Client: A tyrosine in a loop marks this site on the tRNA threonylcarbamoyladenosine biosynthesis protein TsaE, from an unclassified member of candidate division Zixibacteria. The target sequence is: MNRISHSEKDTFDFGHDFASRLSANDFIGLYGELGAGKTAFTRGLCRGLGCLVEAHSPTYNIVNIYPGRIEVVHIDLYRIENDLDEIGWTDLIDSGRVVIVEWAEKAKKELPNKRFDVFFAVIDENQRQIRIEQINDFGN

The starting design, a 63-residue minibinder, is: QLSEEEKKIEKFTKENQDLDKEYLKAAIIIIKSGGEEKADPKIVEKYKELYNELKEKFEKAMQ

The predicted pose of the binder on its target:
């Protein structure tokens, strides 16, 4: 799935629409530079999943939790440089939650084989390219 | 190249790796327990101490 977004609202609406494809235990990796629309997409996604609070950037606290019908855990790995396996965050996978990870390339081998990867590219000041890939690797 | 803000974040990150990891570890334990009200009170206390320390250091680093 590939879409050109023309505003933050458009990016939000895309996330909201995508939420209909999600259920408990789904994992979403977000990839893209700062300001590429990851937070706006996540706000839309969480609204579509029935979260009780608005999603926000987890820059200070690295992790945010959004309660609702399905609990959403939103993790930003920007500031984590090495070895995530000691932290235990992978225990949240398959726990009845939706897990969203920004800077997911830093998780490396710990990403689940069944997931969605969402790629954000800045085209210009107002335009973003958003590409969603569903990953179903055989190695599970 | 890196912006001034990105340079500050990179420096903070390198100086506070252990703090970030201990904070995230405590947060994950609380999440797995079903939230602060259900988690071990000692873990919740540690989490809050780590959160406040991280917040204060980050705000100073970004000034």
């Amino acid at each position: 799935m590939n879409r050109i977004s023309h505003s933050e609202k458009d990016t939000f609406d895309f996330g909201h629409d995508f939420a209909s494809r999600l259920s408990a235990n789904d994992f979403i990796g977000l990839y893209g530079e700062l300001g590429a629309g990851k937070t706006a997409f996540t706000r839309g996604l969480c609204r579509g999943l029935g979260c009780l609070v608005e999603a926000h950037s987890p820059t200070y606290n690295i992790v945010n939790i959004y309660p609702g019908r399905i609990e959403v855990v939103h993790i930003d790995l920007y500031r984590i440089e090495n070895d995530l396996d000691e932290i235990g965050w992978t225990d949240l996978i398959d726990s009845g939650r939706v897990v969203i990870v920004e800077w997911a390339e830093k998780a490396k081998k710990e990403l689940p084989n069944k997931r969605f990867d969402v790629f954000f590219a800045v085209i210009d000041e107002n335009q973003r390219q958003i590409r969603i890939e569903q990953i179903n690797d055989f190695g599970n | 190249q890196l912006s001034e803000e990105e340079k500050k974040i990179e420096k903070f990150t390198k100086e506070n790796q252990d703090l970030d990891k201990e904070y995230l570890k405590a947060a994950i334990i609380i999440i797995k327990s079903g939230g602060e009200e259900k988690a071990d009170p000692k873990i919740v206390e540690k989490y809050k101490e780590l959160y406040n320390e991280l917040k204060e250091k980050f705000e100073k680093a970004m000034q």

How do they meet?

Consultant: That tyrosine, target Tyr60, lies against Phe58 in the binder's second helix. The binder's first helix makes most contacts, running from target Tyr78 and Arg79 past Ile62 to a nonpolar patch of Ile65, Val73 and Leu92. Every structure and binding verdict here comes from calculation, not experiment.

Client: In the first helix, Ile9 rests on target Tyr78, and Lys32 forms a salt bridge with target Asp91. What does Ile9Thr/Lys32His do?

Consultant: Predicted binding is weaker, and no reliable pose emerges. Threonine offers less nonpolar surface, and mostly neutral histidine is a poorer partner for aspartate, so either could contribute.

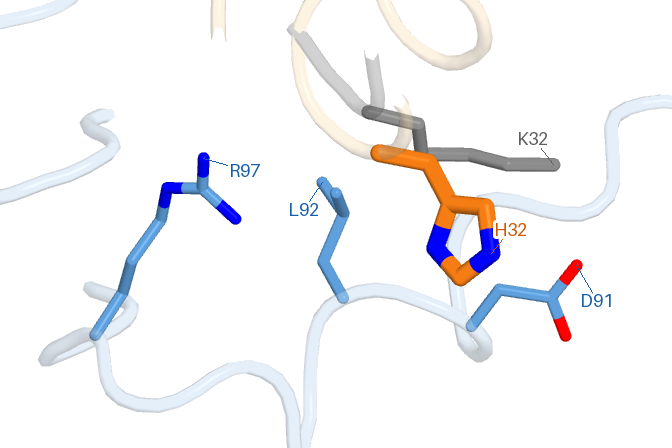
Lys32His near target Asp91, Leu92 and Arg97, with the old side chain gray, the new one orange and target residues blue. The close-ups each come from a single predicted structure, whose polar contacts are dashed; the text follows the consensus of the predictions, so the two can differ.

Client: And Asp20Glu/Lys21Glu/Tyr51Phe/Phe58Met? Asp20 pairs with target Arg79, Lys21 hydrogen-bonds to target Asn82, and the two rings touch target Asn61 and Tyr60 respectively.

Consultant: The modelled interface deteriorates, leaving the binder's placement uncertain. Glu21 may be repelled by nearby target Asp83 and Glu86, though its effect isn't isolated.

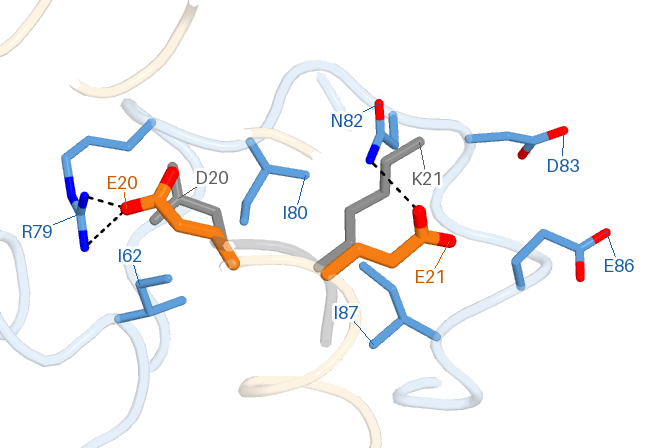
Lys21Glu/Asp20Glu near target Ile62, Arg79, Asn82, Asp83 and Glu86.

Client: What about Phe12Glu/Gln17Asn/Ile28Trp/Tyr51His? In order, the old residues contact target Arg79, the backbone of Arg79 and Glu81, Trp89, and Asn61.

Consultant: Predicted binding is far weaker. Without a dependable structure, I can only suggest that asparagine falls short of the backbone or that tryptophan crowds target Trp89.

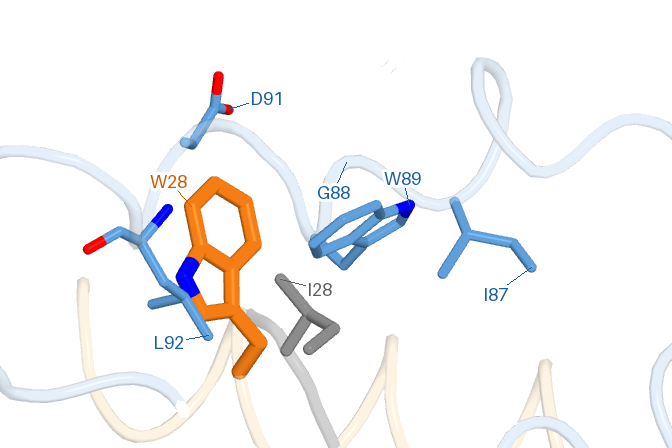
Ile28Trp, laid onto the earlier design's pose, near target Ile87, Trp89 and Leu92.

Client: Consider Phe12Leu/Asp20Ala/Tyr23Phe/Lys25Arg. Phe12 and Asp20 meet target Arg79, Tyr23 hydrogen-bonds to the target's Asn61 backbone, and Lys25 grazes target Glu86 and Ile87.

Consultant: This candidate has weaker predicted binding and no settled pose. It removes the carboxylate behind a salt bridge and the hydroxyl behind a hydrogen bond, both plausible costs.

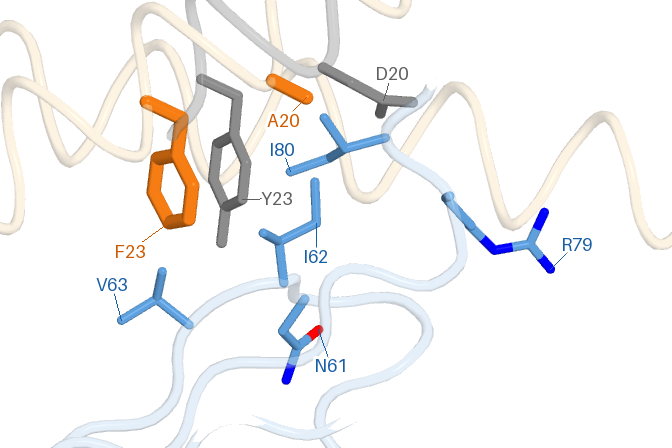
Tyr23Phe/Asp20Ala near target Asn61, Ile62 and Arg79.

Client: How does Asp20Met/Ile31Ala/Glu36Lys/Glu49Lys fare? Asp20 has its salt bridge, Ile31 sits in the target's nonpolar patch, and neither glutamate makes lasting contact.

Consultant: The modelled interface deteriorates, and the new contacts are unclear. Alanine is probably too small to cover the patch, although the charge changes may matter too.

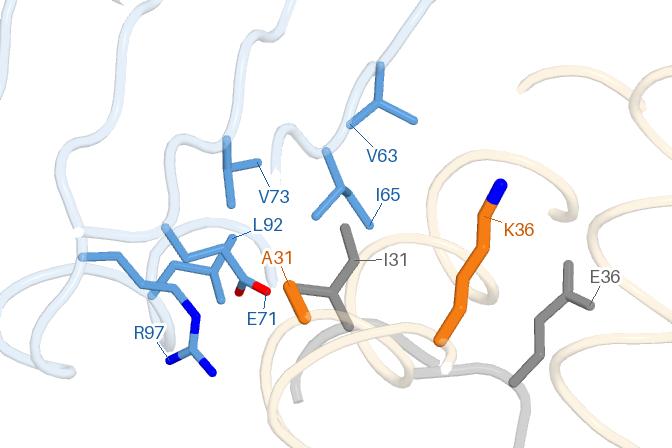
Ile31Ala/Glu36Lys near target Ile65, Glu71, Val73 and Leu92.

Client: Take Phe12Ile/Gln17Arg/Ala27Arg/Ile31Ala. Phe12 and Gln17 contact the target's Arg79 region, Ala27 brushes target Val63, and Ile31 occupies the patch.

Consultant: Binding is predicted to be weaker, with no trustworthy placement. Besides shrinking residue 31, this puts a long, charged arginine beside nonpolar target Val63, where it may fit poorly.

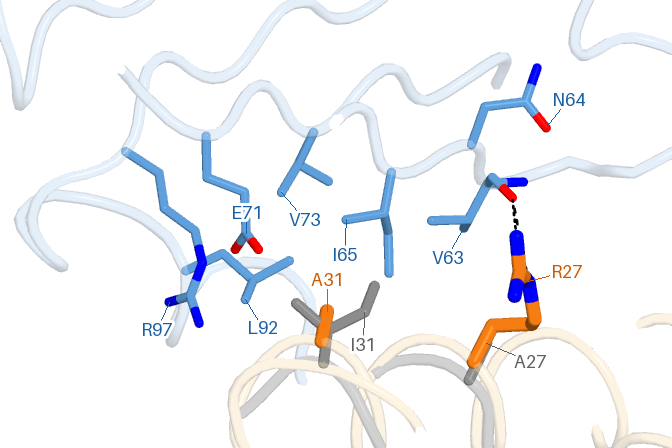
Ile31Ala/Ala27Arg near target Val63, Ile65, Val73 and Leu92.

Client: What of Thr13Phe/Gln17Lys/Leu24Gln/Phe58Tyr? Thr13 and Gln17 meet target Arg79 and Glu81, Leu24 lies against target Ile62, Val63 and Ile87, and Phe58 touches target Tyr60.

Consultant: Predicted binding weakens, so the starting design remains the best design so far. The geometry is unresolved, but burying glutamine's polar amide among aliphatic side chains could be costly.

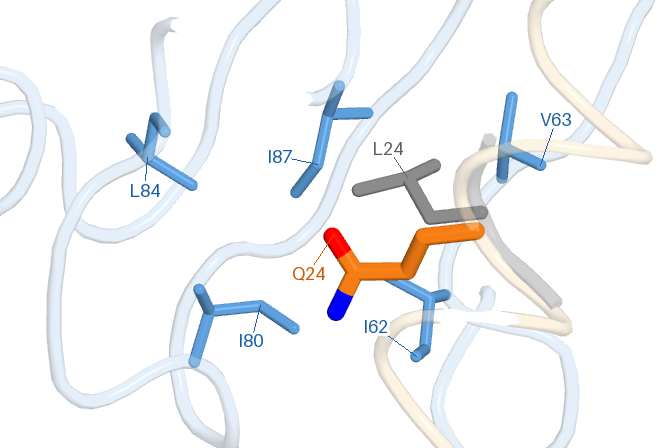
Leu24Gln, laid onto the earlier design's pose, near target Ile62, Val63 and Ile87.

Client: And Asp20Arg/Ile31Leu/Glu36Leu/Tyr51Asn? Asp20 contacts target Arg79 and Ile62, Ile31 occupies the patch, Glu36 in the binder's loop has no steady partner, and Tyr51 rests on target Asn61.

Consultant: The modelled interface improves, and all four substitutions carry forward. The pose shifts. Arg20 hydrogen-bonds to the backbone of target Thr59 and Tyr60, Asn51 bonds to Tyr60, and binder Phe12 moves from Arg79 onto that tyrosine. Leu31 keeps the patch, while Leu36 adds packing against target Ile65 and Pro67 and a backbone hydrogen bond to target Glu71. Wider nonpolar coverage and a fuller grip on Tyr60 probably help, but no substitution can take sole credit.

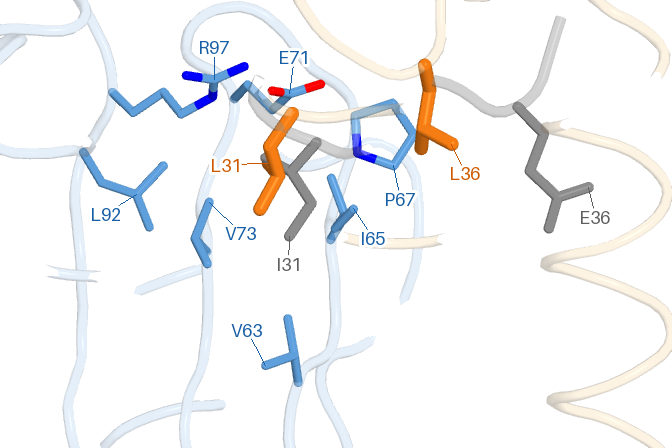
Ile31Leu/Glu36Leu near target Ile65, Pro67, Glu71, Val73 and Leu92.

Client: What does Glu5Asp/Glu10Lys/Ala27Gln/Leu54Ile do? Glu5 skims target Leu34, Glu10 lies against target Arg79, Ala27 brushes target Ile65, and Leu54 touches target Tyr60 and Asn61.

Consultant: Predicted binding is much weaker, and the binder can't be placed reliably. Lys10 may repel target Arg79, and glutamine may need more room than position 27 offers.

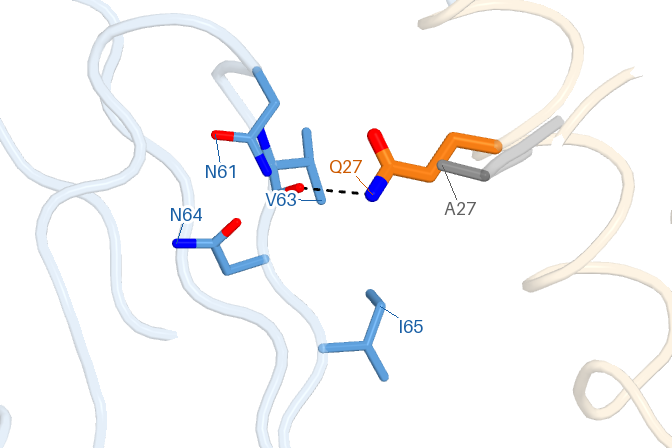
Ala27Gln near target Asn61, Val63, Asn64 and Ile65.

Client: Consider Arg20Ala/Lys21Leu/Ala27Met/Phe58Gly. Arg20 and Phe58 hold the target's Tyr60 loop, Lys21 grazes target Asp83 and Glu86, and Ala27 just reaches target Ile65.

Consultant: The modelled interface deteriorates sharply, with no clear pose. Alanine cannot reproduce arginine's hydrogen bonds, and glycine removes a ring and tends to loosen helices, so both are suspects.

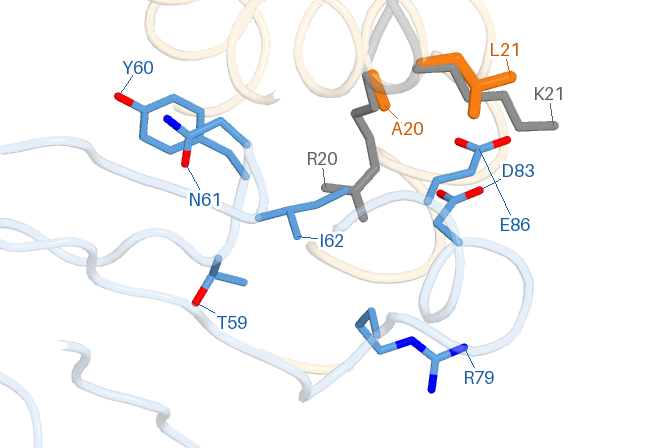
Arg20Ala/Lys21Leu, laid onto the earlier design's pose, near target Thr59, Tyr60, Asp83 and Glu86.

Client: How about Thr13Ser/Arg20Met/Leu36Lys/Lys55Phe? Thr13 touches target Arg79, Arg20 bonds to the target's loop backbone, Leu36 covers target Ile65 and Pro67, and Lys55 leans on target Tyr60.

Consultant: Predicted binding is weaker. In a shifted pose, Met20 lies against target Ile62, Arg79 and Ile80 without arginine's hydrogen bonds, and Lys36 loses steady contact. Those losses seem the likeliest causes, since Ser13 and Phe55 keep the old partners.

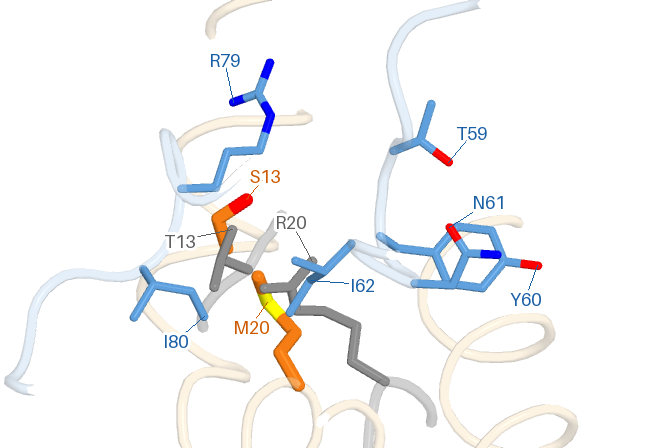
Arg20Met/Thr13Ser near target Thr59, Tyr60, Ile62, Arg79 and Ile80.

Client: What about Lys55Phe alone, replacing that second-helix lysine beside target Tyr60?

Consultant: Predicted binding is stronger, making this the best design so far. Phe55 touches both target His56 and Tyr60, suggesting that a nonpolar side chain suits those rings. Elsewhere, Tyr23 gains a hydrogen bond to target Asn64, and Lys32 a salt bridge to target Asp91. The previous candidate's other substitutions apparently masked the benefit.

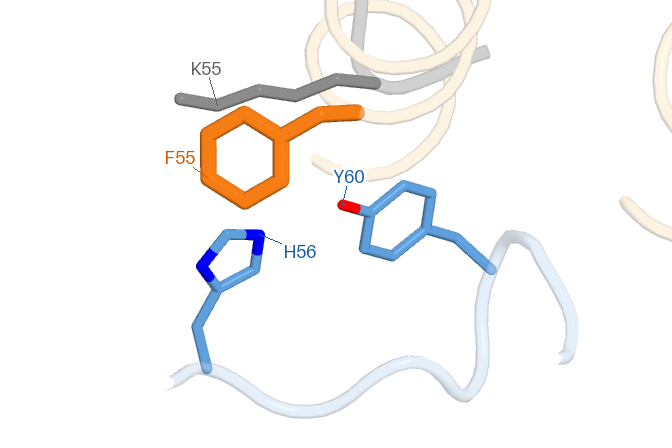
Lys55Phe near target His56 and Tyr60.

Client: Take Leu24Ile/Gly34Glu/Leu36Tyr/Phe58Leu. Leu24 lightly touches target Ile62, Val63 and Glu86, and Gly34 skims target Arg97. Leu36 covers target Ile65 and Pro67, while Phe58 covers target Thr59 and Tyr60.

Consultant: The modelled interface deteriorates greatly. Tyr36 preserves leucine's contacts, and Ile24 and Glu34 touch only faintly. Leu58 loses target Thr59, and binder Ile9 leaves target Thr59 and Tyr78. Looser packing there may contribute, but the contacts don't fully explain so large a decline.

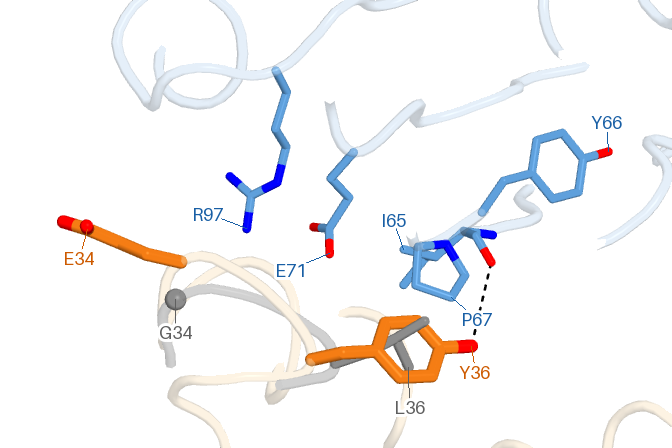
Leu36Tyr/Gly34Glu near target Ile65, Pro67, Glu71 and Arg97.

Client: And Leu2Met/Thr13Ile/Ile28Val/Glu49Lys? Leu2 and Thr13 now just brush target Arg79, Ile28 grazes target Glu86, and Glu49 has no steady partner.

Consultant: The modelled interface improves, and these substitutions are kept. Ile13 settles against target Arg79, which gains a salt bridge with binder Glu10. Met2 and Lys49 make no lasting contact, Val28 stays marginal, and Lys32 loses its bridge to target Asp91. Isoleucine may support the arginine's aliphatic stem, though its contribution isn't isolated.

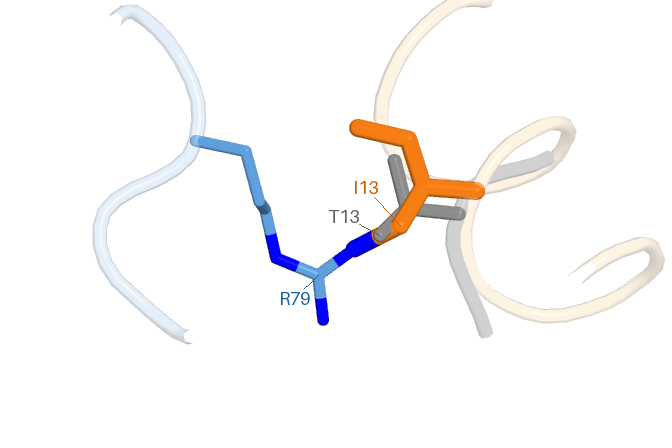
Thr13Ile near target Arg79.

Client: Asn51 hydrogen-bonds to target Tyr60 and Asn64, and also rests against the tyrosine. What does Asn51Ser do?

Consultant: It weakens predicted binding. Ser51 has no steady target contact, presumably because it is too short. The effect spreads: Arg20 and Phe58 lose target Thr59, and Phe55 loses target Tyr60.

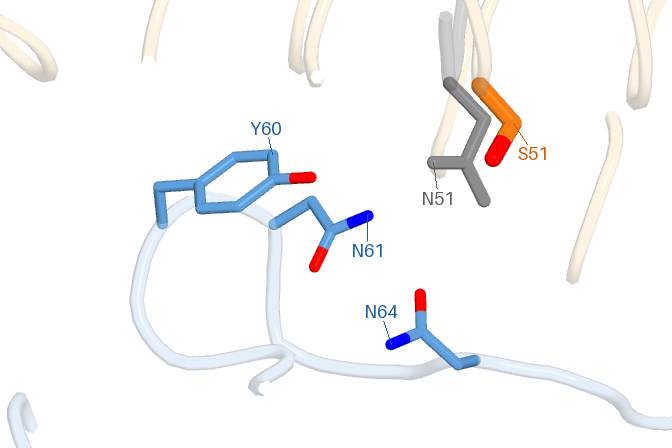
Asn51Ser near target Tyr60, Asn61 and Asn64.

Client: What of Arg20Phe/Phe58His? Arg20 bonds to the backbone of target Thr59 and Tyr60, and Phe58 lies against the same residues.

Consultant: Predicted binding is far weaker. Phe20 touches target Tyr60 and Asn61, but its ring cannot supply those hydrogen bonds. His58 keeps only Tyr60, and Glu10 loses its bridge to target Arg79. A poorer hold on the target's loop is the likely reason, and either substitution could contribute.

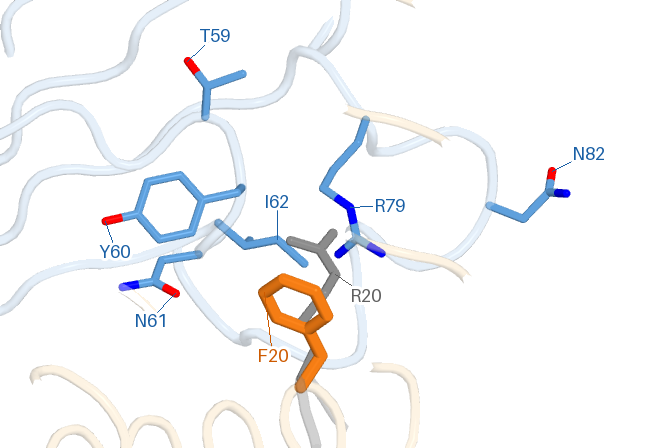
Arg20Phe near target Thr59, Tyr60, Asn61 and Ile62.

Client: How does Leu54Ala/Phe55Ile fare? Both old residues touch target Tyr60, and Phe55 also meets target His56.

Consultant: Predicted binding is stronger, and both substitutions stay. Ala54 still touches target Tyr60, while Ile55 keeps only His56. Binder Asn16 and Leu19 now reach the tyrosine, although Asn51 lets go of it and Arg20 loses its bond to target Thr59. The smaller side chains may let Tyr60 nestle against the binder's first helix.

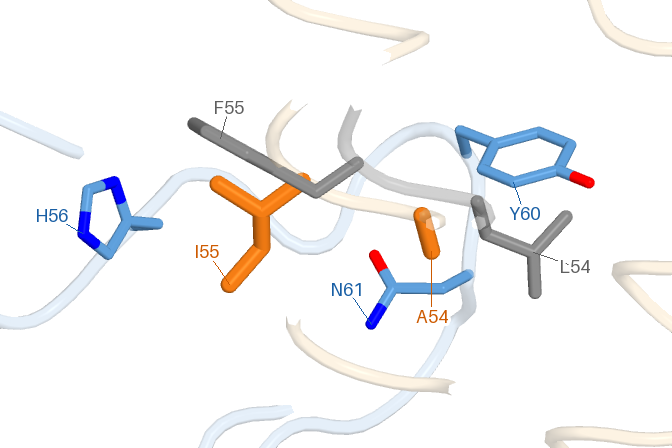
Phe55Ile/Leu54Ala near target His56, Tyr60 and Asn61.

Client: Which design is best overall?

Consultant: That one, with a confidently modelled interface and far stronger predicted binding than the start. Its sequence is: QMSEEEKKIEKFIKENQDLRKEYLKAAVIILKSGGLEKADPKIVEKYKKLNNEAIEKFEKAMQ

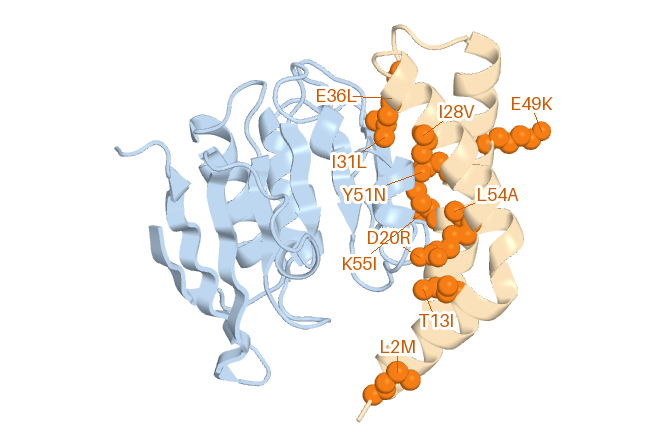
The final complex, with the target pale blue, the binder pale orange and side chains that differ from the start as orange spheres.

Client: So what does this target want from a binder?

Consultant: The predictions favor surrounding target Tyr60, here with binder Phe12, Asn16, Leu19, Phe58 and a small Ala54, plus a nonpolar residue at 55 for target His56. They also favor polar side chains with enough reach: Arg20 for the target's backbone and Asp83, Tyr23 for target Asn61 and Asn64, and Asn51 for target Asn64.

On one flank, aliphatic Leu31 and Leu36 cover the patch around target Ile65. On the other, Ile9 meets target Tyr78, while nonpolar Ile13 and acidic Glu10 match the stem and charge of target Arg79. Between them, Leu24 rests on target Ile62 and Ile87.

The predictions disfavor shortening Asn51 to serine, replacing Arg20 with a nonpolar residue, giving up Phe58, enlarging Ala27, and putting alanine at binder position 31, glutamine at 24, or lysine at 10 or 36. Only Lys55Phe and Asn51Ser appear alone, so the other preferences are inferences from grouped substitutions and modelled contacts.